# Side-chain replacements in a minibinder against 3-demethoxyubiquinol 3-hydroxylase

The target is 3-demethoxyubiquinol 3-hydroxylase from Pseudomonadota.

Target sequence: MDETIKRFVRVDHAGEYGAERIYAGQLAVLGRGPKGDLLRHMLEQETVHKQTFEGLIAARRSRPTAMLPIWRVAGFALGALTAALGEKAAMACTVAVEETIDEHYAAQRDALPEGEQELAETIERFRLEELEHRDIGLEHGAEQAPAYKLLTGLIKAGCKAAIKISEAV

Starting binder sequence: MIIIILAILLAMLLKKVIRREKNGGDGDDDKDGKKKPKRIKKVLKLILKETEDTYEENKGKPWFSKFDKKLFEKLIKILRIMIKEL

Predicted structure:
Amino acid sequence: MDETIKRFVRVDHAGEYGAERIYAGQLAVLGRGPKGDLLRHMLEQETVHKQTFEGLIAARRSRPTAMLPIWRVAGFALGALTAALGEKAAMACTVAVEETIDEHYAAQRDALPEGEQELAETIERFRLEELEHRDIGLEHGAEQAPAYKLLTGLIKAGCKAAIKISEAV
Amino acid sequence: MIIIILAILLAMLLKKVIRREKNGGDGDDDKDGKKKPKRIKKVLKLILKETEDTYEENKGKPWFSKFDKKLFEKLIKILRIMIKEL
Repeated sequence: MDETIKRFVRVDHAGEYGAERIYAGQLAVLGRGPKGDLLRHMLEQETVHKQTFEGLIAARRSRPTAMLPIWRVAGFALGALTAALGEKAAMACTVAVEETIDEHYAAQRDALPEGEQELAETIERFRLEELEHRDIGLEHGAEQAPAYKLLTGLIKAGCKAAIKISEAV
Repeated sequence: MIIIILAILLAMLLKKVIRREKNGGDGDDDKDGKKKPKRIKKVLKLILKETEDTYEENKGKPWFSKFDKKLFEKLIKILRIMIKEL
């Protein structure tokens, strides 16, 4: 159980780090446009989540994933490339990422024992905040992005693979 | 993996750019909108900078393996070639 908790905080940190980098990439392309303030707000929220898990990594004597340099570049590239396709594609990227994180966090909350209620409550609070980001994406035209189902399907598959890699490494 | 997904996304963007014309980039407004060839080049430069910064901050660190080093060096080379060809 102790190793499971260490793995949870490691992978959750990786996920929040990646999400922050995705928004950073989107901002680099769309930051001067009408969605700039929205993207900055979501980036700031992901940074708070990331910092929370950094604290939990220290408290639980876990470690960050060795993949962070790769996730930094991959996340930034994903954000920048989807933003280059257009604002709706950037929102579709947000929806895909946040839906993957939602599923991941829900599974963790359900797997945590009663002795870890405080962690489960933190994960649930962050899950609900990520769903707010998903809903913002839907409200801002994500589903009208060109090739929405293909784009989100690919991004979700990549996010799921990144989660599995971050658990092990 | 993630590299494959990014390659597919980049290929989709390049497909749209190439279809519009390799030479047409010079006729476009540099500031916004109808400038997809210059837009993709600008985006690649942003990604190149992020990749270079990450490499410099991590090279020589214990967590940054010989594999990571070679991967980043190859990514930087590829990005520079793609930017040059656009």

All structures and binding effects described here are computed predictions, not experimental measurements.

## Round 1: E50V and T54Q

Together, E50V and T54Q are predicted to be strongly deleterious. In the binder's second helix, E50 forms salt bridges with target R21 and R72 and lies against F76, while T54 hydrogen-bonds to R72 and contacts P69 and V73. Valine removes the charge and glutamine is bulkier than threonine, but the variant cannot be placed reliably, so the cause is uncertain. The starting design remains the template, the best design so far.

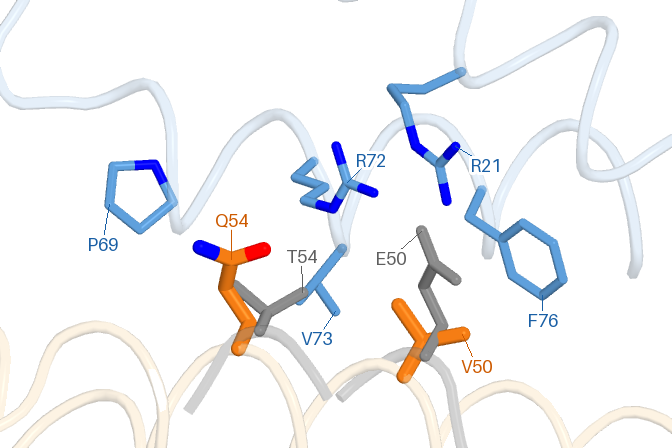
E50V and T54Q near target R21, P69, R72, V73 and F76, with old side chains gray, new ones orange and target residues blue. These views use one predicted model apiece and draw its polar contacts as dashes; only those that persist from model to model count as bonds in the text.

## Round 2: I2F

I2F is predicted to be neutral. At the start of the first helix, isoleucine rests on target W71, whereas phenylalanine meets A74. One nonpolar contact apparently substitutes for another, and the template stays.

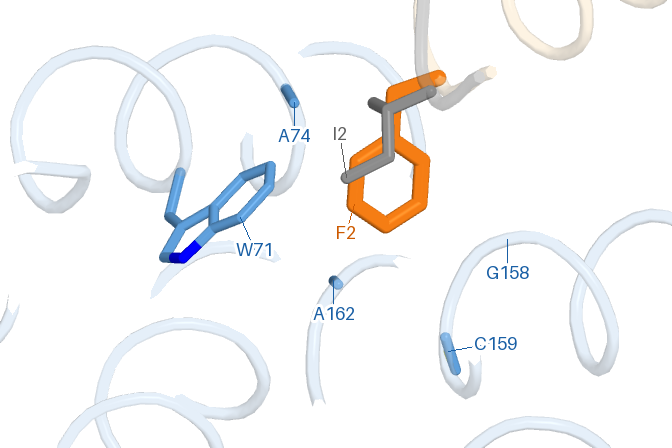
I2F with target W71, A74 and G158.

## Round 3: M1H and I47F

The prediction for M1H with I47F is severely harmful, and neither is kept. Binder residue 1 makes no stable contact in either form. I47, in the second helix, fits against target F76, A77 and L81; phenylalanine keeps A77 but trades the others for V73. The binder shifts, and its L6 leaves target A77 and L78. A ring too bulky for this site is a plausible cause, although I47F is not tested alone.

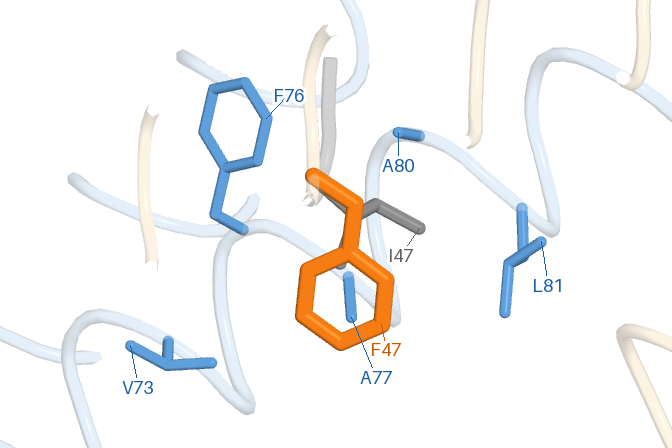
I47F with target V73, F76, A77 and L81.

## Round 4: I2V and I8V

Combining I2V and I8V has a neutral predicted effect. These first-helix isoleucines contact target W71 and L154, respectively, and the shorter valines only graze the surface. Those contacts seem to contribute little, and the template is unchanged.

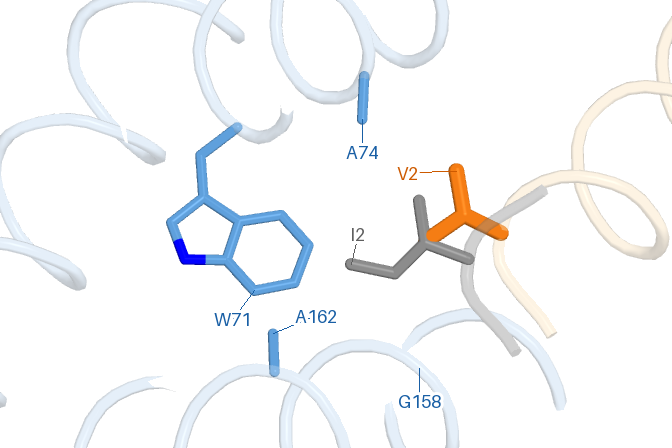
I2V with target W71, A74 and A162.

## Round 5: F72Y

F72Y is predicted to be highly deleterious and is dropped. From the third helix, F72 covers target P69, I70 and V73. Tyrosine keeps V73 and hydrogen-bonds to the P69 backbone, but loses the packing against P69 and I70; binder I47 also leaves target F76. Accommodating the hydroxyl probably costs more in nonpolar fit than the hydrogen bond returns.

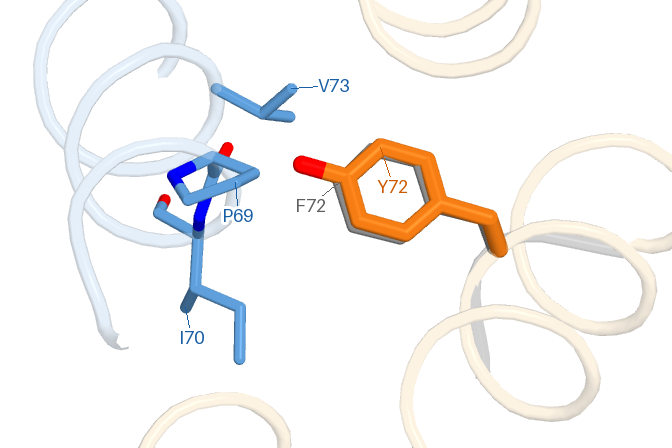
F72Y with target P69, I70 and V73.

## Round 6: R39N and T51F

R39N and T51F, both in the second helix, are jointly predicted to be harmless. Asparagine gives up the faint contact of R39 with target A84, and phenylalanine meets target V73 as threonine does. Binder V43 gains target A84, while binder L71 loses target I70. The larger ring finds no new partner, and the template stands.

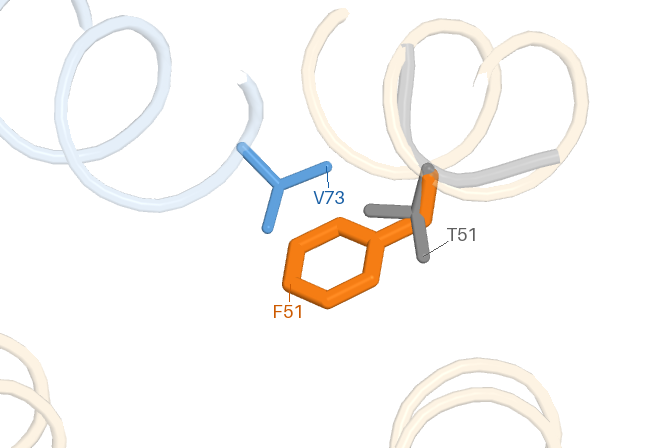
T51F with target V73.

## Round 7: I2V and E50Q

The pair I2V and E50Q is predicted to be neutral and is not adopted. Binder residue 2 moves from target W71 to A161. Q50 loses the salt bridges to target R21 and R72, but hydrogen-bonds to R21 and still lies against F76. A negative charge thus appears dispensable when a polar side chain of similar shape takes its place.

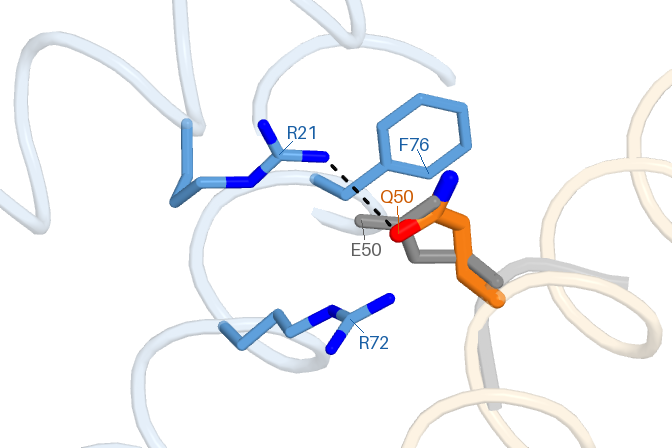
E50Q with target R21, R72 and F76.

## Round 8: G60N

No change in binding is predicted for G60N. Neither glycine nor asparagine at this binder loop position makes lasting contact with the target, and the template keeps glycine.

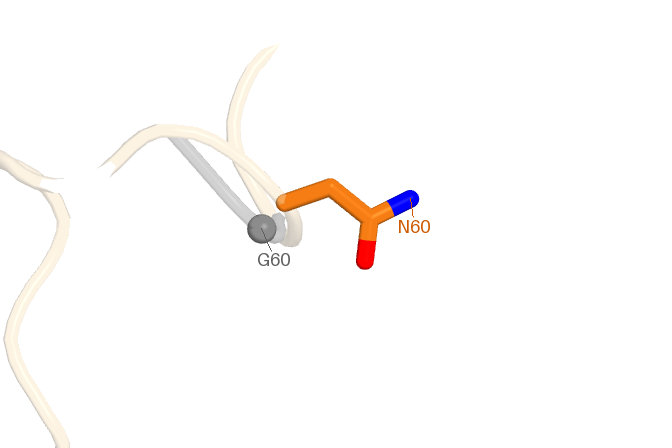
G60N, with no target residue near enough to be drawn.

## Round 9: L6W

L6W is predicted to be beneficial. In the first helix, leucine contacts target A77 and L78. Tryptophan keeps L78, reaches W71, A74 and G158, and hydrogen-bonds to the G158 backbone. The small target alanine and glycine probably leave room for the indole, which offers both a broad nonpolar face and an NH donor.

The binder also shifts: I2 reaches target A161 and I165, L9 gains target I155, and L13 leaves target A84 and L85. This variant becomes the template.

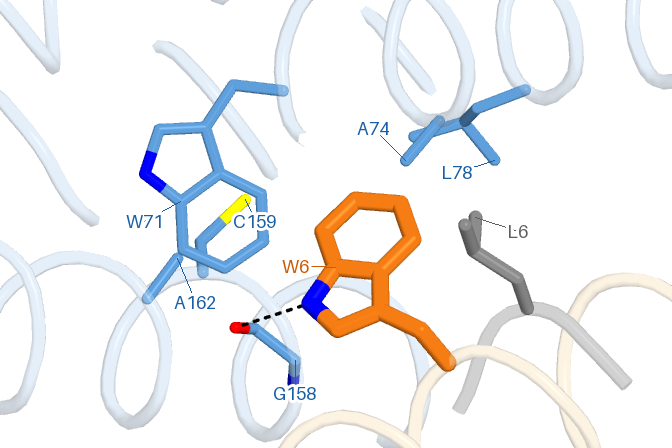
L6W with target W71, A74, L78 and G158, with the old binder superimposed on the new pose.

## Round 10: L14A and K42R

L14A with K42R is neutral in the prediction. In the first helix, residue 14 only brushes target L81 as either leucine or alanine. In the second, neither lysine nor arginine at 42 engages the target steadily. Binder R39 and V43 gain target A84 and L81, respectively, without evident benefit, and the template is retained.

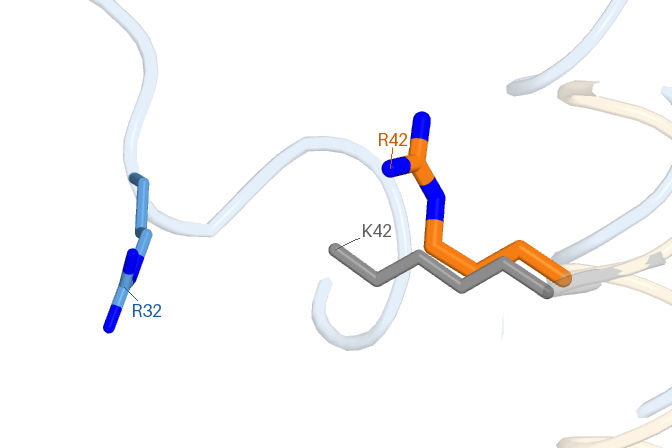
K42R with target R32.

## Round 11: V43A

Binding is predicted to suffer from V43A, a harmful replacement that is not kept. Alanine in the second helix still contacts target A80, and binder I47 now reaches it too. However, binder W6 loses target W71 and the hydrogen bond to G158, and binder I2 loses target A161. The bulk of valine may help seat the binder so that its first helix engages fully.

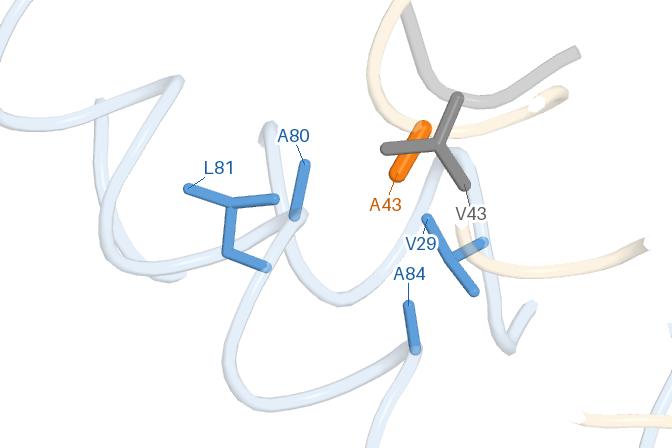
V43A with target V29, A80, L81 and A84.

## Round 12: I2F

On the W6 template, I2F is predicted to be harmless. Phenylalanine preserves the contacts of isoleucine with target A161 and I165 and adds K164. Extra surface at this end of the helix seems to matter little, and isoleucine stays.

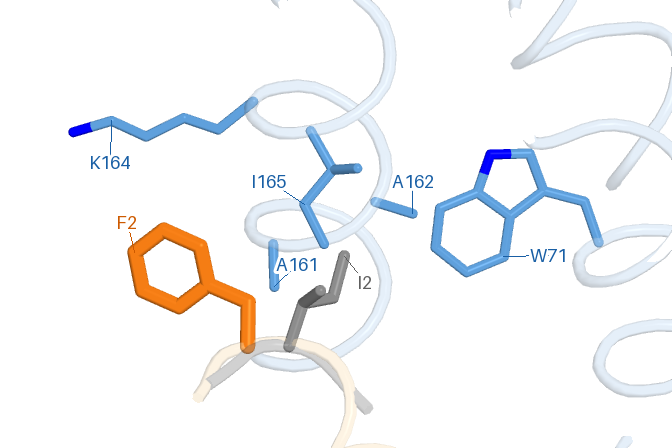
I2F with target A161, K164 and I165.

## Round 13: I3T

The predicted effect of I3T is neutral. I3, in the first helix, has no persistent contact, and the smaller, polar threonine just skims target I165. Binder R39 gains target A84 as binder L10 loses target L81. The position appears peripheral, and the template does not change.

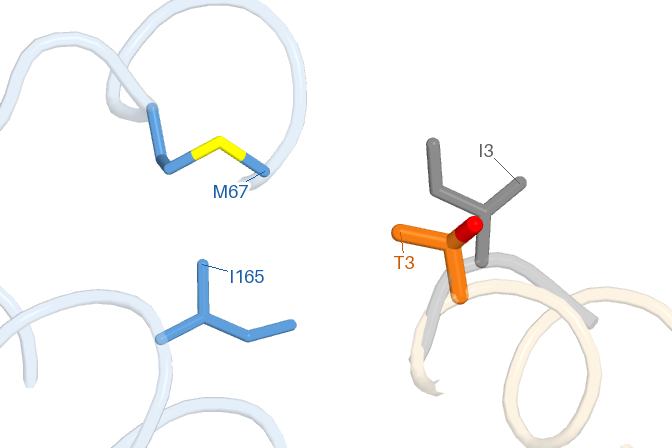
I3T with target M67 and I165.

## Round 14: K42R

Alone, K42R is predicted to be neutral. Arginine hydrogen-bonds to the backbone of target A28, where lysine has no regular partner. Such a bond may do little more than replace one to water, and it is not carried forward.

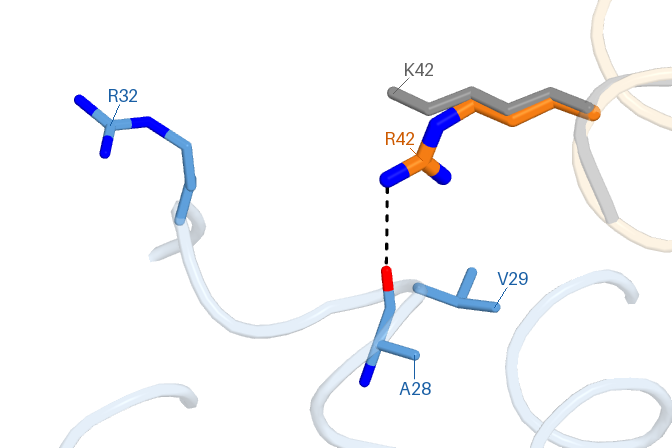
K42R with target A28, V29 and R32.

## Round 15: R39P

R39P is predicted to be harmless. Proline loses the marginal contact of arginine with target A84, while binder L9 and I47 gain target L154 and A80, respectively. Proline often disrupts helices, but may be tolerated this early in the second one. The template keeps arginine.

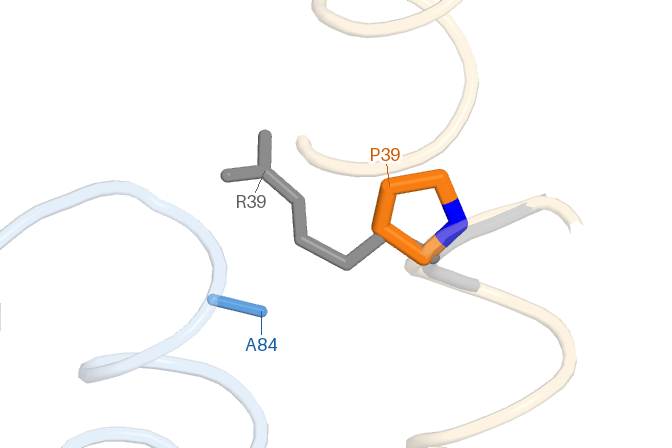
R39P with target A84.

## Round 16: W6V and V43A

Together, W6V and V43A are deleterious in the prediction, and the template stays. V6 scarcely reaches target A74, giving up the tryptophan's contacts with target W71, L78 and G158 and its hydrogen bond. A43 still meets target A80, but the binder shifts and its I2, L9 and L10 lose contacts. Removing the indole probably hurts, though V43A alone is already predicted to be harmful.

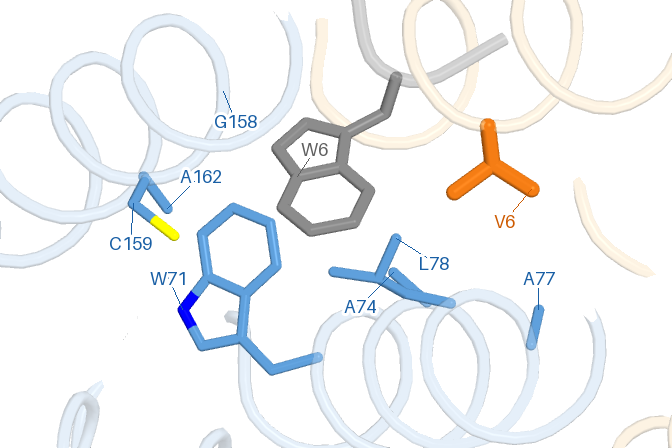
W6V with target W71, A74, L78 and G158.

## Round 17: E50R and D68N

E50R combined with D68N is predicted to be very harmful and is discarded. R50 still lies against target F76, but the salt bridges give way to a positive charge beside target R21. In the third helix, N68 hydrogen-bonds to the target A66 backbone, where aspartate only grazes I70. The binder shifts, and W6 leaves target W71 and A74. Charge repulsion is the likeliest cause, although neither replacement is tested alone.

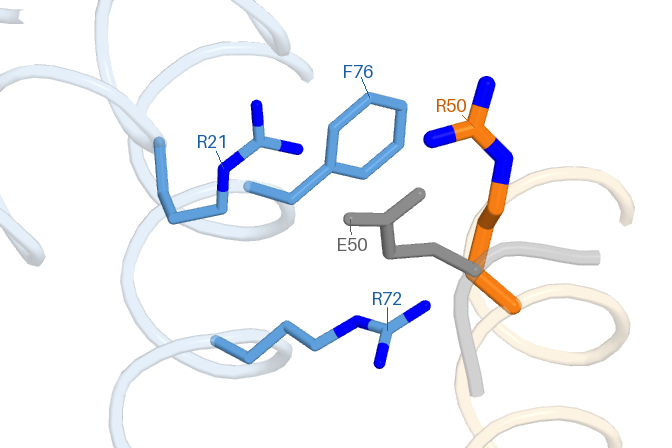
E50R with target R21, R72 and F76.

## Round 18: M1S and K16A

M1S with K16A is predicted to be helpful, and both enter the template. Binder residue 1 remains without a stable contact, and first-helix residue 16 rests on target L85 before and after. Binder L9 gains target L154 and R39 gains target A84, while L10 loses target L81. Similar changes accompany neutral rounds, so the contacts do not explain the gain. Alanine may suit the nonpolar L85 better than charged lysine, but neither replacement can be credited separately.

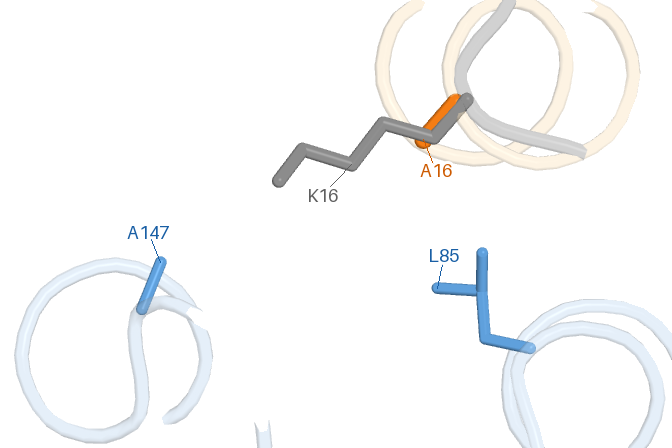
K16A with target L85 and A147.

## Final design and target preferences

The best design carries M1S, L6W and K16A. Its predicted binding is far better than that of the starting design, and its interface is modelled with confidence.

Final binder sequence: SIIIIWAILLAMLLKAVIRREKNGGDGDDDKDGKKKPKRIKKVLKLILKETEDTYEENKGKPWFSKFDKKLFEKLIKILRIMIKEL

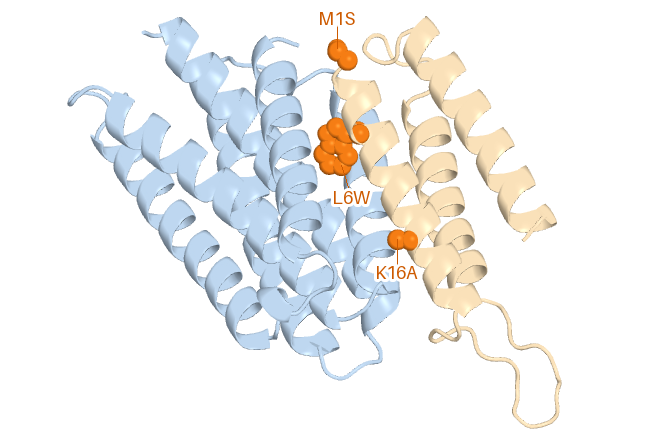
The final complex, with the target pale blue, the binder pale orange and side chains that differ from the start as orange spheres.

The predictions favor a largely nonpolar binder face against the target's helices. In the first helix, they favor tryptophan at 6, spanning target W71, A74, L78 and G158 and donating a backbone hydrogen bond. Binder L9, L10, M12, L13, A16 and V17 extend this face over target A77 to L85, L154 and I155. Alanine at 16 is supported only together with serine at 1.

In the second helix, the predictions favor valine over alanine at 43, against target A80, and retaining isoleucine at 47, against target F76, A77 and L81. Target R21 and R72 form a basic patch, met by binder E50, T54 and E57. Position 50 appears to suit glutamate or the similarly shaped glutamine. In the third helix, phenylalanine at 72 is preferred over target P69, I70 and V73. Binder positions 2, 3, 8, 14, 39, 42, 51 and 60 tolerate the replacements tried, without predicted gain.

The predictions argue against a hydroxyl on the ring at 72 and against shrinking 43 or reverting 6 to leucine. With less certainty, because each comes from a paired replacement, they also disfavor valine at 6, phenylalanine at 47, arginine at 50, and valine at 50 combined with glutamine at 54.